Replacements in an antibody Fv against a bacterial addiction module antidote protein

The target is a bacterial addiction module antidote protein: MDESRFRVFDAAEFLDSEEAIAAYVSDAMQDADPDRLLTALATVARARGMSRLAEATGLGRESLYKALRPGAKPRFDTILRIMKGLDIRLQATVMP

The starting Fv, with each chain numbered sequentially: VH: QVQLKESGPGLVAPSQSLSITCTVSGFSLRDSIVHWVRQPPGKGLEWLGIILVFSLKHYDSALMSRLSISKDNSKSQVFLKMNSLQSTDTAMYYCASPANYKNLHMDYWGQGTLVTVSA VL: DVLMTQTPLSLPVSLGDQASISCRSSQILENSNGNTFLEWYLQKPGQSPKLLIYKASNRASGVPDRFSGSGSGTDFTLKISGVEAEDLGVYYCFQSVRKVMTFGGGTQLEIK

Co-folded model of the target and the binder:
Amino acid sequence: MDESRFRVFDAAEFLDSEEAIAAYVSDAMQDADPDRLLTALATVARARGMSRLAEATGLGRESLYKALRPGAKPRFDTILRIMKGLDIRLQATVMP
Amino acid sequence: QVQLKESGPGLVAPSQSLSITCTVSGFSLRDSIVHWVRQPPGKGLEWLGIILVFSLKHYDSALMSRLSISKDNSKSQVFLKMNSLQSTDTAMYYCASPANYKNLHMDYWGQGTLVTVSA
Amino acid sequence: DVLMTQTPLSLPVSLGDQASISCRSSQILENSNGNTFLEWYLQKPGQSPKLLIYKASNRASGVPDRFSGSGSGTDFTLKISGVEAEDLGVYYCFQSVRKVMTFGGGTQLEIK
């Protein structure tokens, strides 16, 4: 059976508060796997709007998609710009 | 081969808390979706809530003040906690997951675990 | 929340008959992309539920083609052509369009 007719489930539809978004990104950062963070940021970007993020960061929409896809290796300053454009502030905690 | 198995306390006193563990195998819980569903004896299915990728959660509106869903990826376990139990919480409790975690439909179900809240 | 109303509550049939089960929702079950996230589940006596139909009309893997789903908007139907003894059980509709997901009340299929 060809499942191409399925709507691809998108967690962005479930990110309905600033608290949910913050917890979502924080959970994605628990591992030392940068693709999980890229996936989480891409999902938040879709929830808030890619055109809005492009405007806030000064990056083109295509550049944002490229930066956030799995396997991408964006510069860290690009990630900080994206997070600022999403109204996300990083905070460090000491590991046990 | 995907499997889900619920483990719960069996009998619980009213006003106490319920904790049920869903142990999964055959897929990565880290990147997966798990629903909780219950069925009071002789009654229909009731959806309780869902835990999504990166621990995003949603609950039944009537029960959300008493429910908490969490997971431990390293143990392949999903947890359901419910506080302030009443006799109406007596039910078979199931966990269920999709075959493709881009979907929400429940392809795989555990066998269920009966929880009885004794008066 | 979305209310899912199934009719009938009990459906007695003879083997070989066609069975028809209705599910009505209090809200339209299409998302912004036009997909309808309405599902049908069968729970046989003493067993866990099993997915039959997803997206209103698609049969899940291993489900015989005598099961067919149809409908859109708020009105949905599950049909079983040529009912067999193994089809006995309770049928539930389910919506996963909204964040709070809901089952219908169930329809018990009984063999006469």

All structures and binding effects here are computed estimates that experiments would have to confirm.

1. If VH aspartate 31 is changed to glutamate, the Fv is predicted to bind worse. VH Asp31 forms a salt bridge with target Arg36, while the mutant has no reliable bound pose. The charge is the same, so the extra methylene may spoil the geometry. The starting design remains the running best.

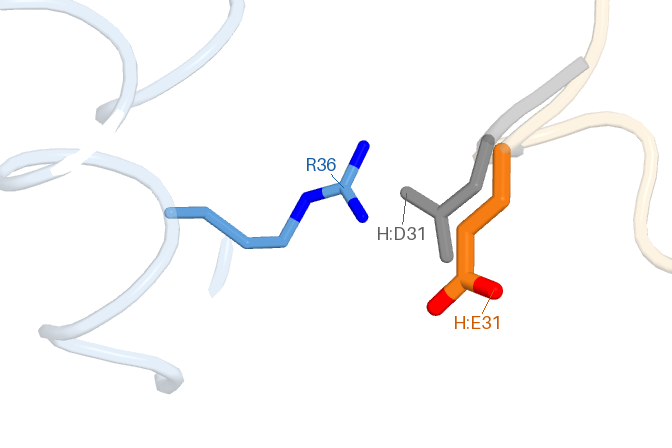
VH aspartate 31 to glutamate beside target Arg36, with the old side chain gray, the new one orange and the target blue. Here and below, any dashes link polar atoms that lie close in one sampled model; the text follows the consensus of the predictions, so the two can differ.

2. Binding-wise, the VL lysine 99 to threonine mutant is predicted to be improved. Threonine gives up a salt bridge with target Asp16 but still rests against target Phe14, which VH Leu104 now reaches too. Hydrophobic packing around that ring may be worth more than the ion pair. This becomes the running best.

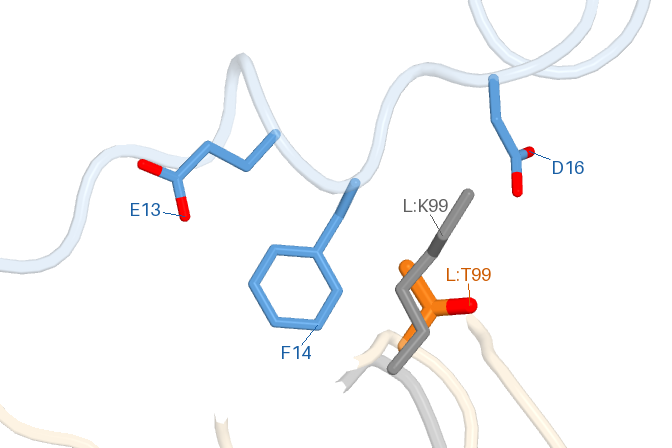
VL lysine 99 to threonine, with target Glu13, Phe14 and Asp16.

3. Summary for VH phenylalanine 54 to leucine with VH serine 55 to arginine: a large predicted setback. VH Phe54 lies against target Tyr24, Asp27, Ala28, Arg36, Thr39 and Ala40, and VH Ser55 hydrogen-bonds to target Asp27. The mutant cannot be placed with confidence. Arginine may be too bulky here, though this pair cannot separate the two effects.

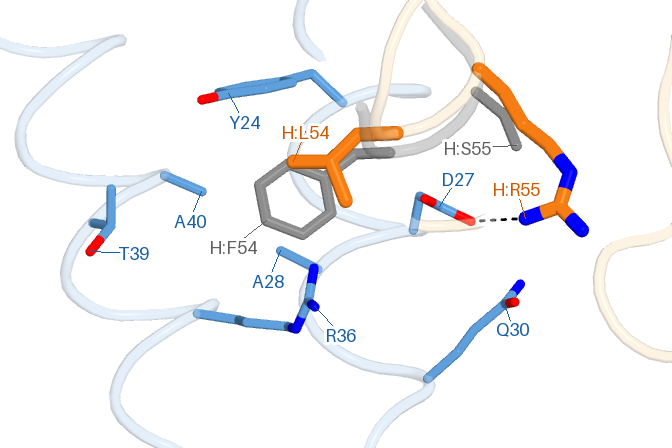
VH phenylalanine 54 to leucine and serine 55 to arginine, near target Tyr24, Asp27 and Arg36.

4. If VH arginine 30 goes to lysine and VH histidine 58 to glutamine, binding is expected to be far worse. Lysine keeps the salt bridge with target Asp31. Glutamine still touches target Phe14 but trades a hydrogen bond to its backbone for one to target Asp16. VH Leu104 and VL Met101 both lose contact with that phenylalanine, which may contribute to the drop.

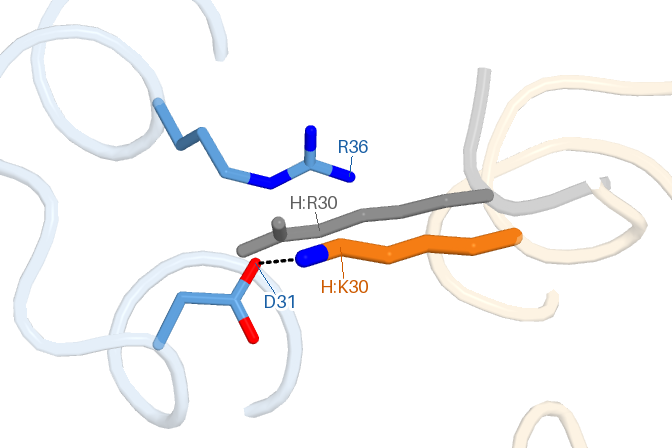
VH arginine 30 to lysine, with target Asp31 and Arg36.

5. The mutant combining VH tyrosine 101 to proline and VL asparagine 33 to tyrosine has improved predicted binding. VH position 101 only grazes target Phe9 either way. In CDR-L1, asparagine has no lasting contact, whereas the longer tyrosine packs against target Asp10 and hydrogen-bonds to it. VL Asn35 also gains a hydrogen bond to the backbone of target Arg7. The new contacts are on the VL side, but neither replacement is tested alone. Both join the running best.

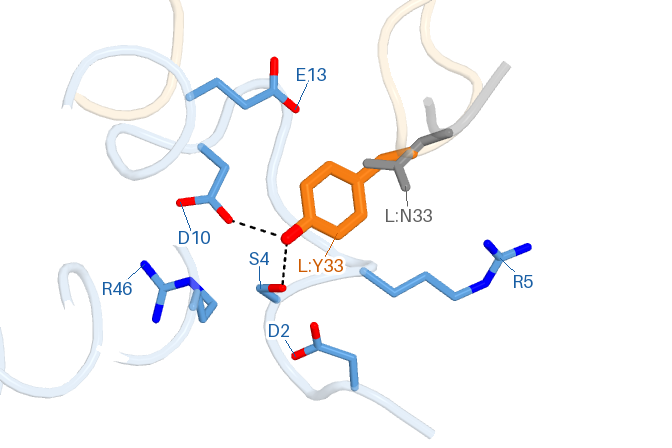
VL asparagine 33 to tyrosine, among target residues including Arg5, Asp10 and Glu13.

6. Summary for VH serine 55 to phenylalanine: a large computed setback. The small hydroxyl in CDR-H2 hydrogen-bonds to target Asp27, and the mutant finds no convincing pose. Phenylalanine cannot make that bond and probably crowds the carboxylate with a nonpolar ring.

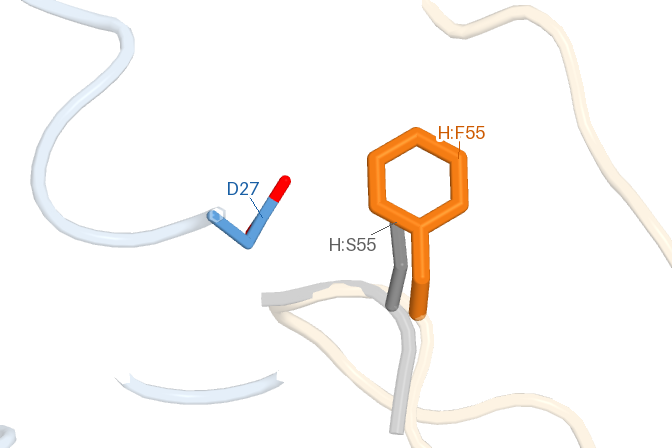
VH serine 55 to phenylalanine, with target Asp27.

7. If VH serine 55 goes to valine and VH proline 101 to arginine, the Fv is predicted to bind far worse. Serine bonds to target Asp27 and proline just brushes target Phe9; the mutant's contacts are too uncertain to read. Losing the hydroxyl is again a plausible cause, though arginine in CDR-H3 may add its own cost.

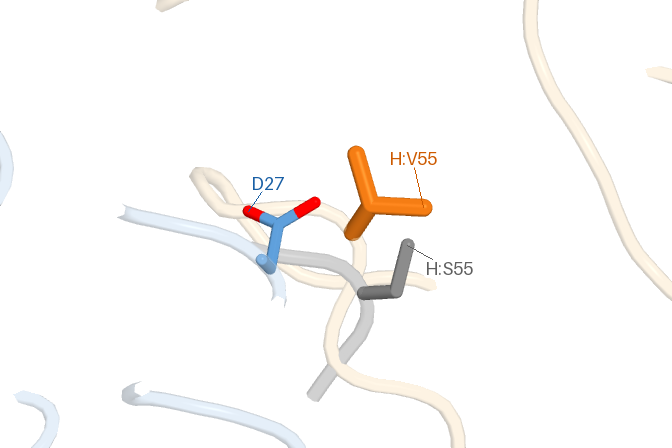
VH serine 55 to valine, with target Asp27.

8. Binding-wise, VH lysine 102 to valine with VL threonine 99 to methionine is modelled as impaired. Valine, like lysine, only skims target Val8 and Phe9, adding a faint touch on target Phe6, and methionine stays against target Phe14. The losses are elsewhere: VH Leu52 leaves target Phe14, VH Asn103 leaves target Val8, and VL Asn35 loses its bond to target Arg7. That suggests the surrounding loops shift.

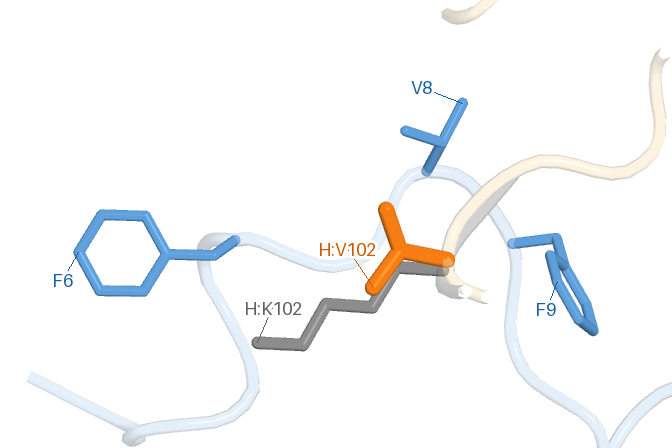
VH lysine 102 to valine, with target Phe6, Val8 and Phe9.

9. Summary for VH leucine 52 to arginine with VH leucine 104 to lysine: a large predicted setback. Both leucines sit against target Phe9 and Phe14, and without them no trustworthy complex emerges. The likely reason is that charged side chains are costly to strip of water and bury in a hydrophobic patch.

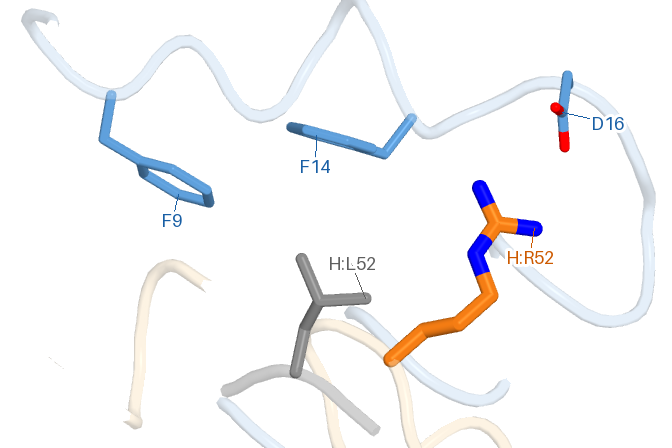
VH leucine 52 to arginine, with target Phe9, Phe14 and Asp16.

10. If VL asparagine 31 goes to tryptophan and VL tyrosine 33 to serine, expected binding is far worse. The asparagine lightly touches target Val8 and Glu13, and the tyrosine holds target Asp10. The mutant's placement is unreliable. Serine may be too short to stand in for tyrosine, tryptophan may be too large for its site, or both.

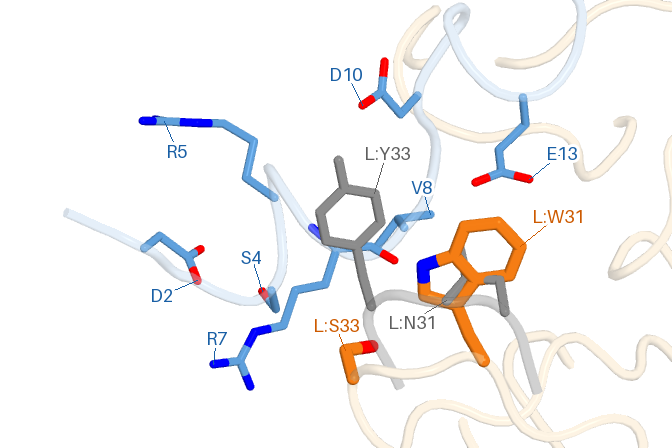
VL asparagine 31 to tryptophan and tyrosine 33 to serine, near target Val8, Asp10 and Glu13.

11. The mutant with VH isoleucine 33 to valine and VH phenylalanine 54 to glycine has impaired predicted binding. Valine hardly reaches target Phe9, where isoleucine packs, and glycine reduces the ring's broad contact with the target helices to a brush with Tyr24 and Asp27. VH Ser55 loses its bond to target Asp27, while VH Arg30 gains a salt bridge there. The rearranged polar contacts apparently do not repay the missing packing.

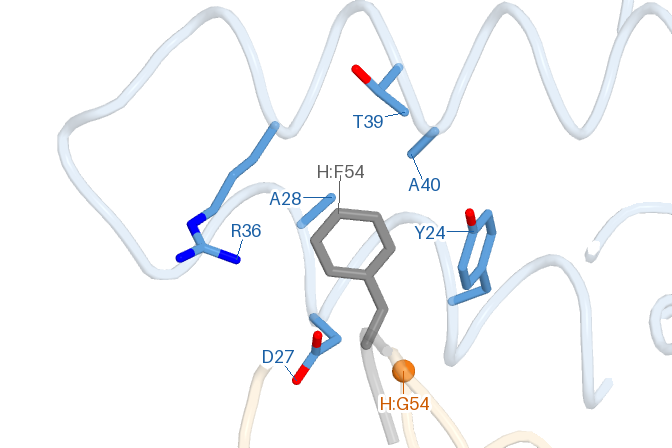
VH phenylalanine 54 to glycine, near target Tyr24, Asp27, Ala28 and Arg36.

12. Summary for VH isoleucine 33 to valine with VH histidine 58 to lysine: a large modelled setback. Lysine stays on target Phe14 and swaps the backbone hydrogen bond for a salt bridge with target Asp16. However, target Phe9 loses both VH position 33 and VL Phe37, and VH Ser55 lets go of target Asp27. As in mutant 2, an ion pair with target Asp16 seems to count for less than enclosing the aromatic rings.

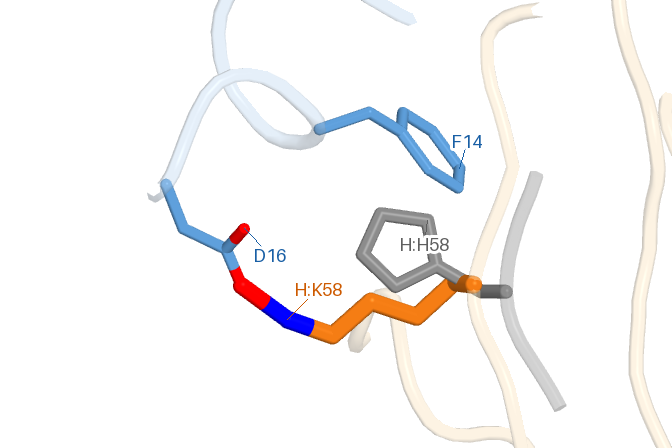
VH histidine 58 to lysine, with target Phe14 and Asp16.

13. If VH arginine 30 goes to leucine and VH serine 55 to isoleucine, computed binding is far worse. The arginine pairs with target Asp31, despite lying close to the like-charged target Arg36, and the serine bonds to target Asp27. No dependable pose results, perhaps because both target carboxylates lose a polar partner.

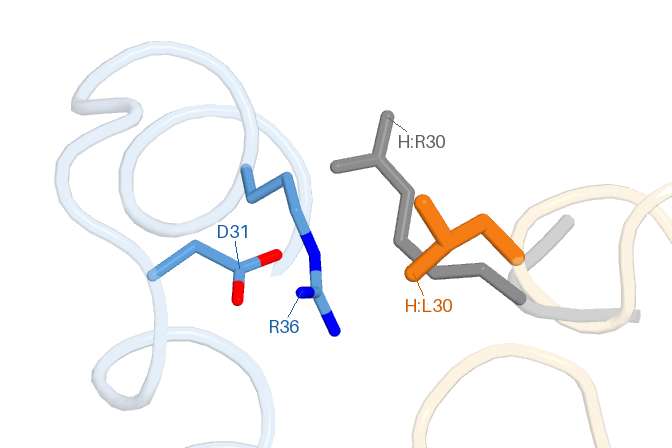
VH arginine 30 to leucine, with target Asp31 and Arg36.

14. Binding-wise, VL asparagine 31 to phenylalanine with VL tyrosine 33 to isoleucine is predicted to be badly impaired. Isoleucine cannot reproduce tyrosine's hydrogen bond to target Asp10, and phenylalanine adds bulk near target Val8 and Glu13. The new contacts are uncertain, but together with mutant 10 this suggests CDR-L1 prefers its compact amide and long, polar ring.

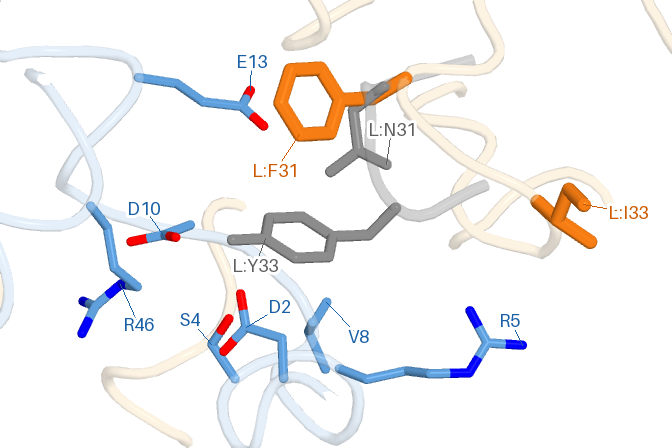
VL asparagine 31 to phenylalanine and tyrosine 33 to isoleucine, laid onto the earlier design's pose near target Val8, Asp10 and Glu13.

15. Summary for VH lysine 102 to proline with VL threonine 99 to isoleucine: a large predicted setback. The lysine skims target Val8 and Phe9, the threonine lies on target Phe14, and the mutant has no well-defined pose. Contacts alone do not explain the size of the loss. A second consecutive proline removes a backbone NH and might distort CDR-H3.

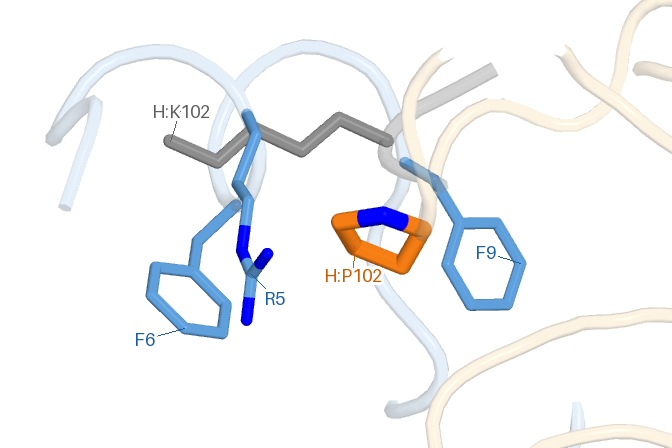
VH lysine 102 to proline, with target Arg5, Phe6 and Phe9.

16. If VL serine 32 is changed to glycine, the Fv is expected to bind worse. Serine hydrogen-bonds to target Glu13, while glycine makes no persistent contact and may loosen the loop. VH His58 also loses its bond to the backbone of target Phe14. New packing by VH Leu56 on target Ala11 and VL Lys55 on target Val8 does not appear to compensate, so mutant 5 is still the running best.

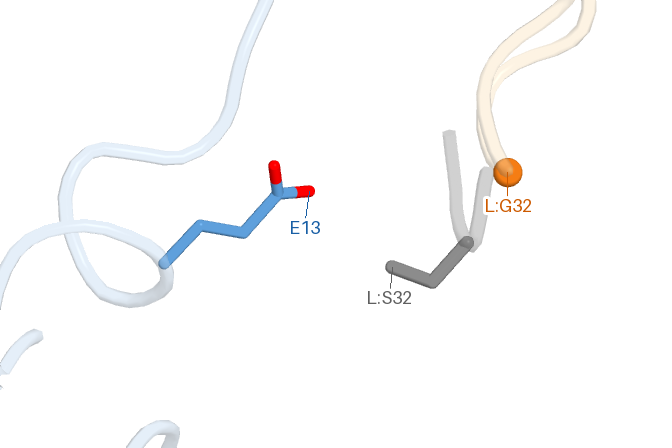
VL serine 32 to glycine, with target Glu13.

17. Binding-wise, VH valine 53 to glutamate with VH phenylalanine 54 to leucine is predicted to be improved. Valine only grazes target Tyr24, whereas glutamate forms a salt bridge with target Arg7. That arginine also gains a hydrogen bond to the VH Pro101 backbone and packing from VH Lys102. Leucine keeps target Tyr24, Asp27, Ala28 and Arg36, giving up Ala40. VH His58 moves its hydrogen bond to target Asp16, VH Asn103 leaves target Val8, and VL Ser32 releases target Glu13, so those earlier contacts look dispensable here. Engaging target Arg7 plausibly drives the gain, though neither replacement is isolated. Both are kept.

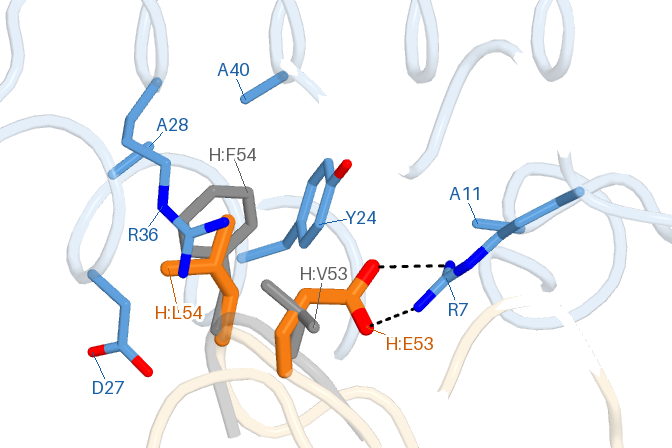
VH valine 53 to glutamate and phenylalanine 54 to leucine, near target Arg7, Tyr24, Asp27 and Arg36.

Mutant 17 is the best overall, with a confidently modelled interface and far better predicted binding than the start. It carries VH Glu53, Leu54 and Pro101 with VL Tyr33 and Thr99: VH: QVQLKESGPGLVAPSQSLSITCTVSGFSLRDSIVHWVRQPPGKGLEWLGIILELSLKHYDSALMSRLSISKDNSKSQVFLKMNSLQSTDTAMYYCASPANPKNLHMDYWGQGTLVTVSA VL: DVLMTQTPLSLPVSLGDQASISCRSSQILENSYGNTFLEWYLQKPGQSPKLLIYKASNRASGVPDRFSGSGSGTDFTLKISGVEAEDLGVYYCFQSVRTVMTFGGGTQLEIK

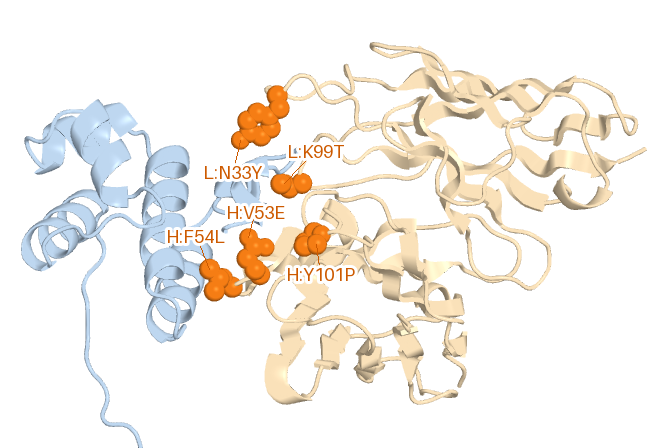
The whole final complex, with the target pale blue, the binder pale orange and the side chains that differ from the start as orange spheres.

The predictions favor a hydrophobic core around target Phe9 and Phe14, built from VH Ile33, Ile50, Leu52, Leu56 and Leu104 and edged by VH His58 and VL Thr99. Against the target helices, they favor a sizeable nonpolar side chain at VH 54 and a small hydrogen-bond donor, serine, at VH 55 for target Asp27. Around that core, complementary charges pair VH Arg30 with target Asp31, VH Asp31 with target Arg36, and VH Glu53 with target Arg7. Along the target loop from Val8 to Asp10, they favor tyrosine at VL 33 for packing, with VL Asn31, VL Asn35 and the VH Lys102 backbone hydrogen-bonding to the backbone of target Val8.

Single replacements argue against phenylalanine at VH 55, a longer acid at VH 31 and glycine at VL 32. Paired ones argue, less directly, against other bulky or nonpolar residues at VH 55, charges in the core, trimming VH 33 or stripping VH 54 to glycine, replacing VH His58, large rings at VL 31 and proline at VH 102.